Researcher: The target is a DUF3301 domain-containing protein from Gammaproteobacteria, possibly just one domain of it. The site spans a helix, a strand and an adjoining loop. The binder is a nanobody, numbered sequentially rather than by an antibody scheme.

Target sequence: MWYWWNAKGAKELALNTTRRHCRKLELQLLDDSIALRGFWLKRDSRGRTRLWRSYNFEFSSTGDDRYQGQIVLLGLNVETIDLQTHRFES

Starting nanobody: QVKLQESGGGLVQPGESLTLSCAVSVRDFGSYDLGWYRQAPGKQREMVASILTENGGAYLDSVKGRFTVSRDNTKNTVKLQMNSLKPEDTAIYYCNADYLEDGELYKYWGQGTQVTVSS

This is the structural model for those sequences.
């Protein structure tokens, strides 16, 4: 089935990408989870209509703080990850 | 051995553009996560841009819309297009390659290239 990427597949891609990104930046993804914030229909760079999804997550930089993050997918492509400004080592 | 060599830094005026390039000497370029960091004097190194997928990137908020990261898998190069440069962008810019294997993260860095935006 060529579209096995469904809502569960999109969330799995988003979560795995967020985990990897946090690990590379030495951040802790809190609760090892993301939450769907919203979705819309949007056109990609080739003019095709795709499902745009936004997920929120929380991360810690020091283990005793919480910051907000967002990962955005357009279709089944990761578009961006945005992290709230955070401390590195304190 | 993994070697990263940055180029393209220099002295520019505010509003000008620079393109940084990084040659990555590895056997399996596609297995590495690639990006750019920078470090200004007296500050910690910060992520500027990271390639997420072939069409996506993560960017430091202050550079969004101005900087674009890309990779060329045929030339094993990573580029950072920096437009509308500001004095606050003055820093040493480092190319970064990360490799994740068996739960272990290996981080590799270039020597850095200086970007100076005059005030």
């Amino acid at each position: 089935m060529w579209y096995w990427w469904n809502a569960k597949g999109a969330k799995e891609l988003a979560l795995n990408t967020t985990r990897r990104h946090c690990r590379k930046l030495e951040l802790q993804l809190l609760d090892d989870s993301i939450a769907l914030r919203g979705f819309w229909l949007k056109r990609d760079s080739r003019g095709r209509t795709r499902l745009w999804r936004s997920y929120n997550f929380e991360f810690s930089s020091t283990g005793d703080d919480r910051y907000q993050g967002q990962i955005v997918l357009l279709g089944l492509n990761v578009e961006t990850i945005d992290l709230q400004t955070h401390r590195f080592e304190s | 051995q993994v070697k990263l060599q940055e180029s393209g830094g220099g002295l520019v005026q505010p509003g000008e553009s620079l393109t940084l390039s990084c040659a990555v000497s590895v056997r399996d370029f596609g297995s590495y996560d690639l990006g750019w960091y920078r470090q200004a004097p007296g500050k910690q190194r910060e992520m500027v841009a990271s390639i997420l997928t072939e069409n996506g990137g993560a960017y430091l908020d202050s550079v969004k819309g101005r900087f674009t990261v890309s990779r060329d898998n045929t030339k094993n190069t990573v580029k950072l297009q920096m437009n509308s440069l500001k004095p606050e962008d003055t820093a040493i810019y480092y190319c970064n390659a990360d490799y994740l294997e068996d739960g272990e993260l290996y981080k590799y860095w270039g020597q850095g290239t200086q970007v100076t935006v005059s005030s």

Modeller: All structures and binding effects here are computed, not measured. At the start, the binder's CDR1 and CDR3 face R20, R23 and K24 on the target helix, while CDR2 lies along target strand residues V78 to I81.

Researcher: Does A58Y in CDR2, with L100W in CDR3, weaken the interaction?

Modeller: No, the predicted interaction is essentially unaffected, so neither mutation is kept. Y58 rests against target H21 and I81, which alanine only grazes, and W100 extends leucine's contact with R20 to R23 and K24. Binder K107 loses its hydrogen bond to the K24 backbone, perhaps offsetting those gains.

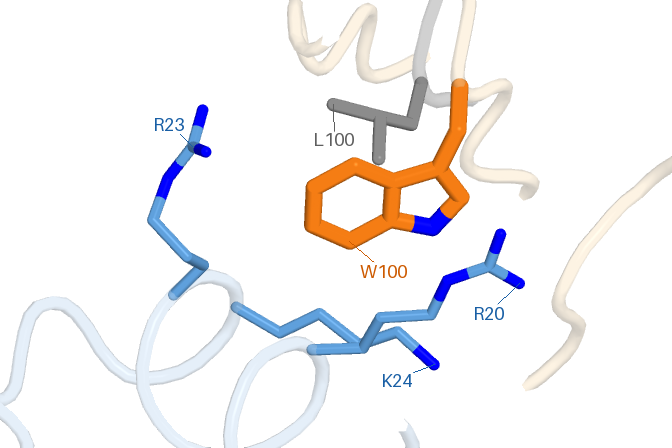
L100W beside target R20, R23 and K24, with the old side chain gray, the new one orange and target residues blue. Here and below, any dashes link polar atoms that lie close in one sampled model; the text counts only contacts that most of the models share.

Researcher: Would D33N in CDR1, with G103D in CDR3, tighten or loosen the grip?

Modeller: Loosen it greatly, in the prediction, with no reliable pose. D33 forms salt bridges with target R20 and K24, which neutral asparagine cannot do. That is a plausible cause, but G103, whose backbone bonds to target R23, changes too.

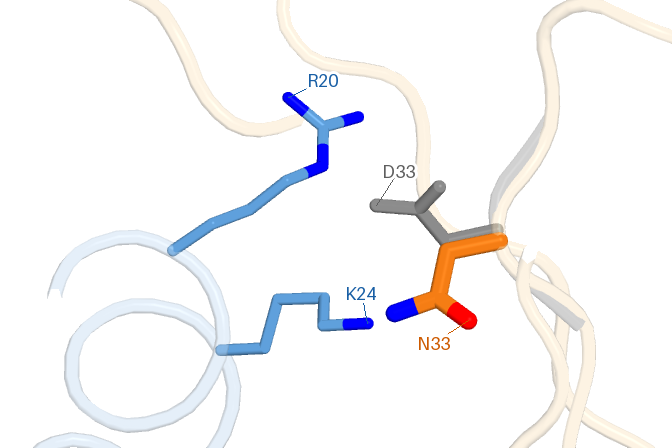
D33N near target R20 and K24, laid onto the earlier design's pose.

Researcher: Could L52W and G56R, both in CDR2, weaken the interaction?

Modeller: Yes, they likely weaken it severely, and the binder's placement becomes uncertain. L52 sits against target V78, T80 and I81, and G56 skims V78 and E79. Two much larger side chains may crowd the strand.

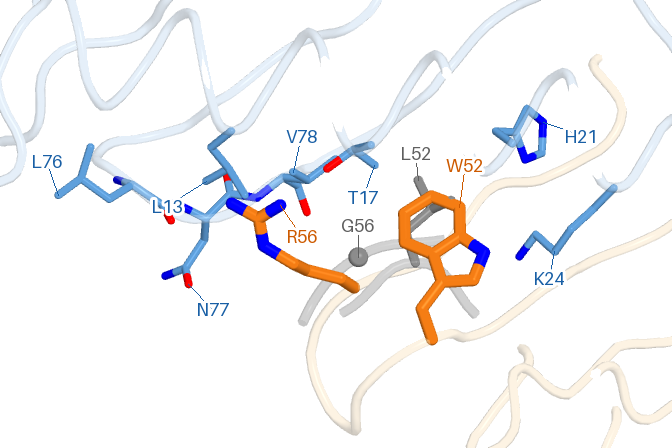
L52W and G56R near target H21, N77 and V78, laid onto the earlier design's pose.

Researcher: Consider S50L and Y59R in CDR2, with L100V. Do they raise, lower or preserve binding?

Modeller: They lower predicted binding sharply, leaving no trustworthy pose. S50 lies near target H21 and K24, Y59 brushes I81, and L100 leans on R20. Leucine may be a poor neighbour for the lysine's charge, but the three effects can't be separated.

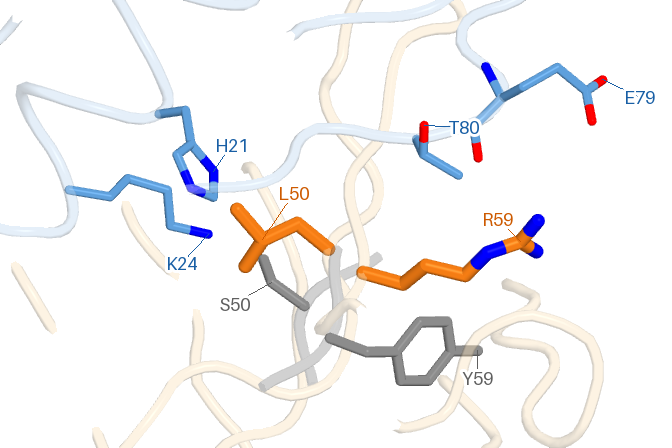
Y59R and S50L with target H21, K24, E79 and T80.

Researcher: Does L52W weaken the interaction when paired with E104H in CDR3?

Modeller: Yes, the predicted interaction is far weaker, again without a settled pose. E104 only grazes target R23, whereas L52 fits against the strand. Both variants containing W52 fare badly, which suggests tryptophan is too bulky there, though it never appears alone.

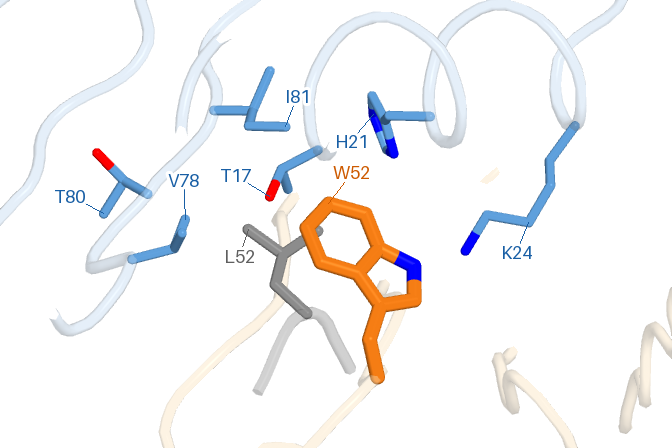
L52W among target H21, V78, T80 and I81, laid onto the earlier design's pose.

Researcher: Would S50D and L100W, with K107R in CDR3, tighten or loosen the grip?

Modeller: Tighten it, as modelled, and this variant becomes the current lead. D50 turns a marginal contact into a salt bridge with target K24. W100 covers R20, R23 and K24, whose long hydrocarbon stems suit a flat ring. R107 keeps the bond to the K24 backbone and also packs against that residue. Binder D33 loses its R20 bridge, but the three mutations together seem to enclose K24 better.

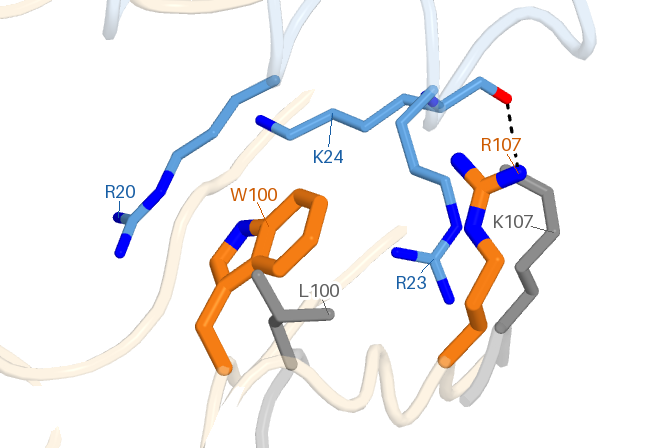
L100W and K107R with target R20, R23 and K24.

Researcher: Could L52F and W100T, with D98V in CDR3, weaken the interaction?

Modeller: Yes, they likely weaken it. F52 reaches target T17 and H21 but leaves T80, and binder T53 loses its bond to the V78 backbone. V98 still touches K24 but has no charge to offer it, while T100 hardly reaches R20. Those losses apparently outweigh D33's restored bridge to R20.

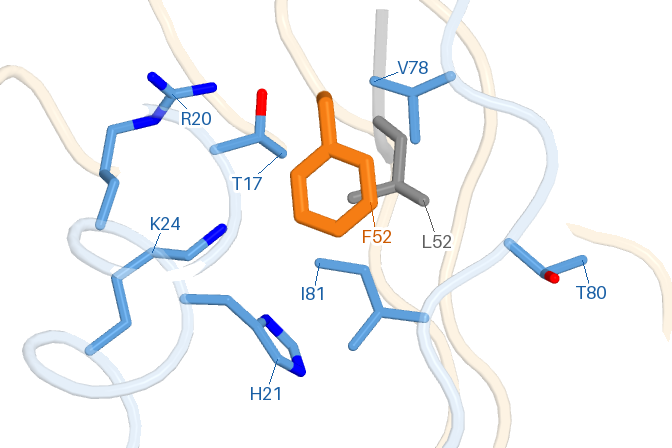
L52F with target T17, H21, V78, T80 and I81.

Researcher: Consider D50G and G103F, with G57A in CDR2. Do they raise, lower or preserve binding?

Modeller: They lower computed binding drastically, and no convincing pose emerges. G50 cannot bridge to target K24, which may matter most. However, the variant also adds side chains to glycines beside the target strand and R23.

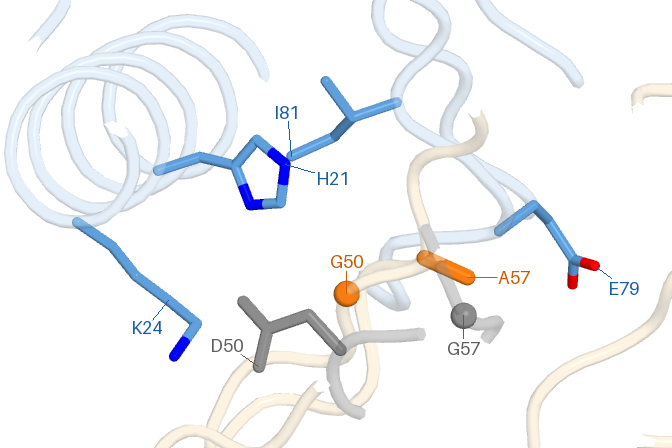
G57A and D50G with target H21, K24, E79 and I81.

Researcher: Does T53N in CDR2, with W100L and R107D, weaken the interaction?

Modeller: Yes, the model has it far weaker and cannot place the binder reliably. T53 bonds to the target's V78 backbone, W100 covers the basic helix residues, and R107 holds the K24 backbone. All three contacts are at risk. An acid might seem apt near lysine, but aspartate cannot donate arginine's hydrogen bond.

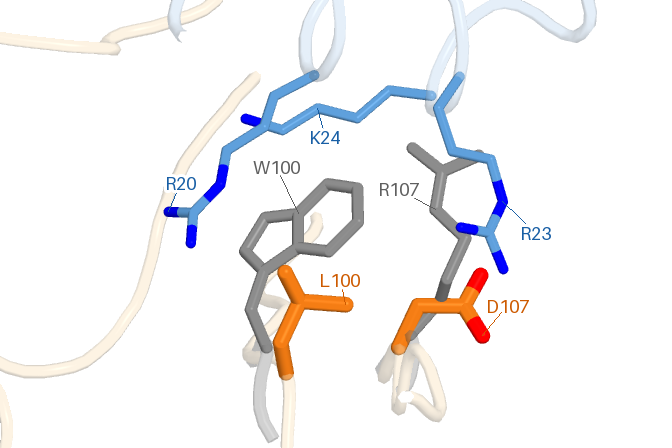
W100L and R107D near target R20, R23 and K24, laid onto the earlier design's pose.

Researcher: Would G57T and A58Y tighten or loosen the grip?

Modeller: They are predicted to tighten it, and both join the current lead. Where G57 only skims the strand, T57 makes backbone-to-backbone hydrogen bonds with target E79 and I81. Threonine favors extended conformations, which may help this pairing. Y58 packs against H21, I81 and L83, well beyond alanine's reach. Binder G56 gains a backbone bond to V78 and framework M47 meets H21 and K24, although L52 leaves T80 and I81.

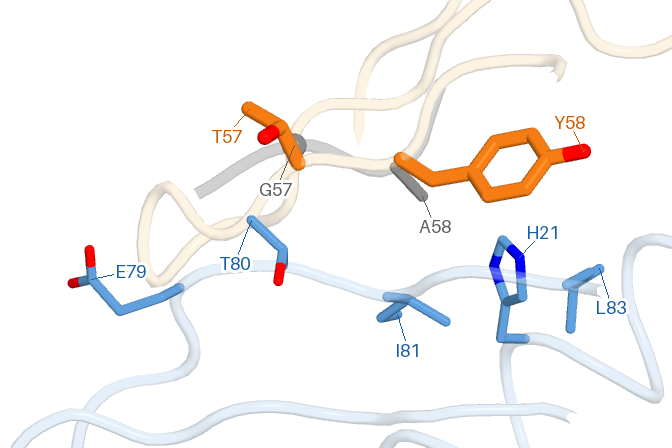
G57T and A58Y with target H21, E79, I81 and L83.

Researcher: Could Y58S and W100F weaken the interaction?

Modeller: Unlikely; it should stay similar, so the current lead stands. S58 gives up target L83 but hydrogen-bonds to H21 and the I81 backbone. F100 still covers R20 and K24, though not R23, and binder D98 loses a salt bridge it has in the lead with K24. Polar contacts at 58 may make up for lost packing.

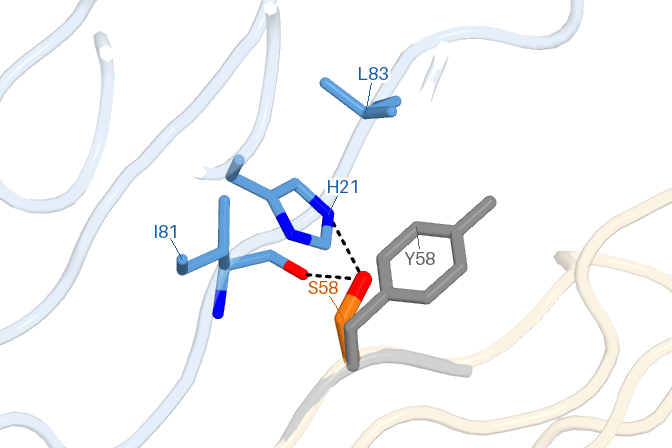
Y58S with target H21, I81 and L83.

Researcher: Consider G56A, T57S and E104Y. Do they raise, lower or preserve binding?

Modeller: They lower predicted binding greatly. A56 touches target V78 but loses glycine's backbone bond, and S57 loses the bonds to E79 and I81. Y104 finds no stable contact. Binder D33 and E54 gain bridges to R20, but these seem unable to replace the strand pairing.

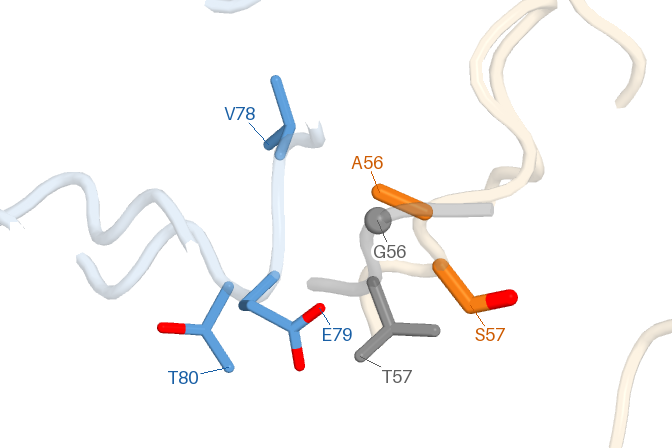
G56A and T57S with target V78, E79 and T80.

Researcher: Does Y58H with Y59W weaken the interaction?

Modeller: Yes, heavily in the prediction, with no dependable pose. Y58 lies on target H21, I81 and L83, while Y59 scarcely meets I81. Since serine at 58 is tolerated in another variant, lost packing alone is a poor explanation, and the contacts leave the cause open.

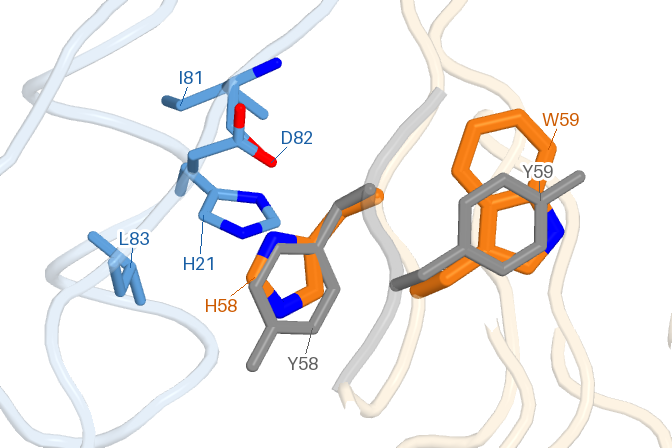
Y58H and Y59W with target H21, I81, D82 and L83.

Researcher: Would G103D and E104D tighten or loosen the grip?

Modeller: Tighten it, by the computation, making this the current lead. D103 keeps glycine's backbone bond to target R23, and D104 remains marginal. Binder D102 gains a backbone bond to R20, while L105 slips off K24. Extra negative charge may suit the basic helix, although no new salt bridge appears. This also points to D33N as the likelier problem in the earlier variant with G103D.

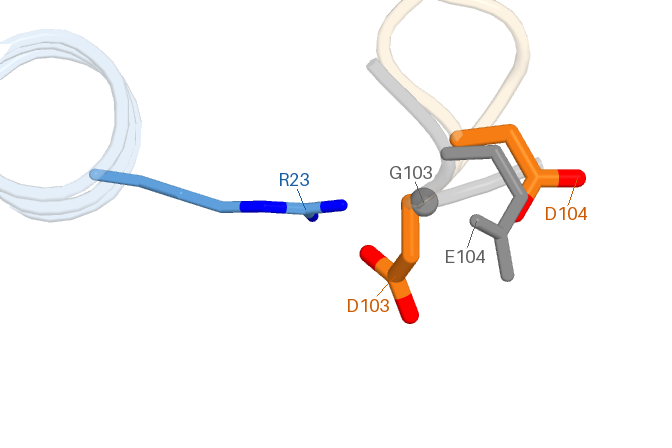
G103D and E104D beside target R23.

Researcher: Could G30S in CDR1, with D102G in CDR3, weaken the interaction?

Modeller: Unlikely; it should stay similar, and neither is carried forward. Position 30 has no lasting target contact either way. G102 keeps the bond to target R20, which uses the binder's backbone and so needs no particular side chain.

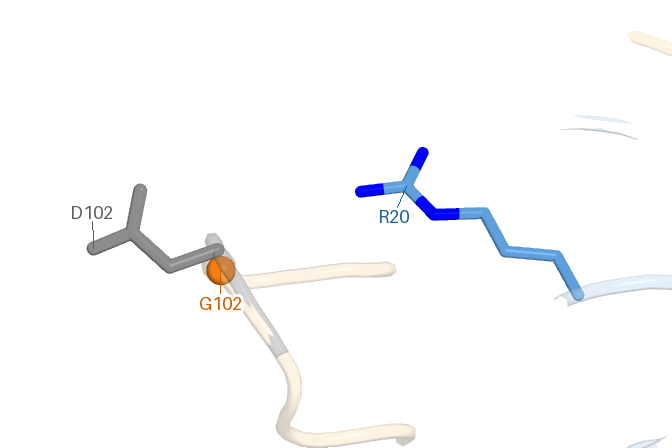
D102G beside target R20.

Researcher: Consider D98W and L105D in CDR3. Do they raise, lower or preserve binding?

Modeller: They lower modelled binding by a wide margin. W98 spreads over target R20, R23 and K24, and D105 turns a faint contact into a bridge to R23. But the salt bridge from 98 to K24 disappears, W100 leaves K24, and binder L52 leaves V78. The second tryptophan may compete with the first.

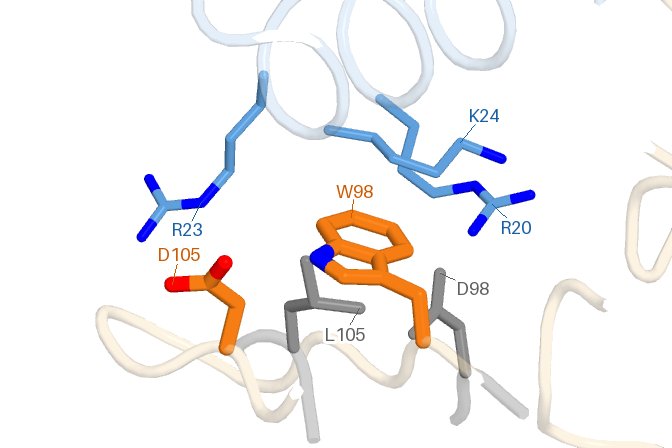
D98W and L105D with target R20, R23 and K24.

Researcher: Does T57H with D103L weaken the interaction?

Modeller: Yes, the predicted interaction is much weaker. H57 keeps the backbone bond to target E79 but loses the one to I81. L103 still bonds to R23 through its backbone, but removes a negative charge. Poorer strand pairing and poorer charge matching may both contribute.

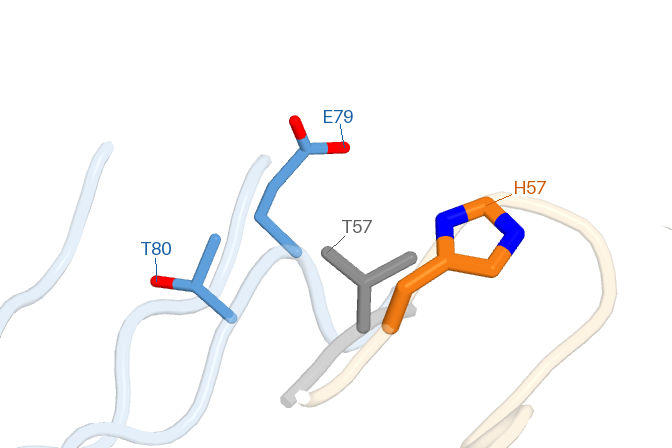
T57H with target E79 and T80.

Researcher: Would D50I and R107T tighten or loosen the grip?

Modeller: They are expected to loosen it severely, and the pose becomes unreliable. Isoleucine cannot form D50's salt bridge with target K24, and threonine is probably too short to replace R107's hold on the same residue.

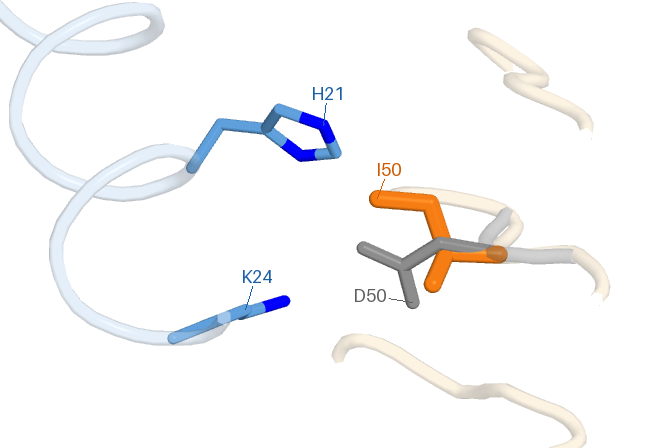
D50I near target H21 and K24, laid onto the earlier design's pose.

Researcher: Could D50L, D104E and R107V weaken the interaction?

Modeller: Yes, they likely weaken it greatly, with no credible pose. Glutamate at 104 is present in earlier leads and hardly touches target R23. Suspicion therefore falls on L50 and V107, whose nonpolar side chains can supply neither the salt bridge nor the hydrogen bond to K24.

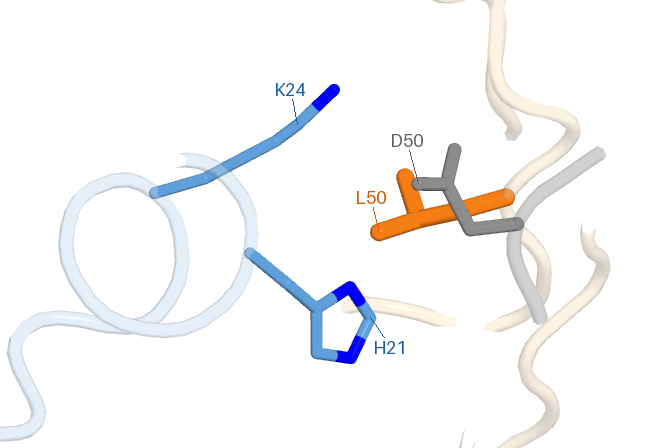
D50L with target H21 and K24.

Researcher: Which design is best overall?

Modeller: The one carrying S50D, G57T, A58Y, L100W, G103D, E104D and K107R. It is predicted to bind far better than the start, with a confidently modelled interface.

Final sequence: QVKLQESGGGLVQPGESLTLSCAVSVRDFGSYDLGWYRQAPGKQREMVADILTENGTYYLDSVKGRFTVSRDNTKNTVKLQMNSLKPEDTAIYYCNADYWEDDDLYRYWGQGTQVTVSS

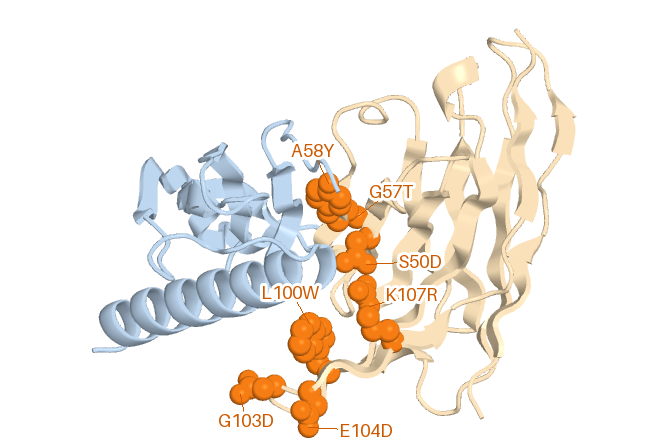
The final complex, with the target pale blue, the binder pale orange and side chains that differ from the start as orange spheres.

Researcher: What does this target want from a binder?

Modeller: The predictions favor surrounding target K24 with acids at binder positions 33, 50 and 98, an aromatic ring at 100, and a long hydrogen-bond donor such as arginine at 107. They also favor an acidic CDR3 tip whose backbone meets R20 and R23.

Along the target strand, they favor backbone pairing through G56 and T57, leucine at 52, and either tyrosine packing or serine hydrogen bonding at 58. In the framework, M47 rests on the target helix and K64 bridges to target D82.

They disfavor hydrophobic residues at 50, aromatics at 52, short side chains at 107, and trading away the acids around K24. These mutations all come in combinations, so each single-position preference remains an inference.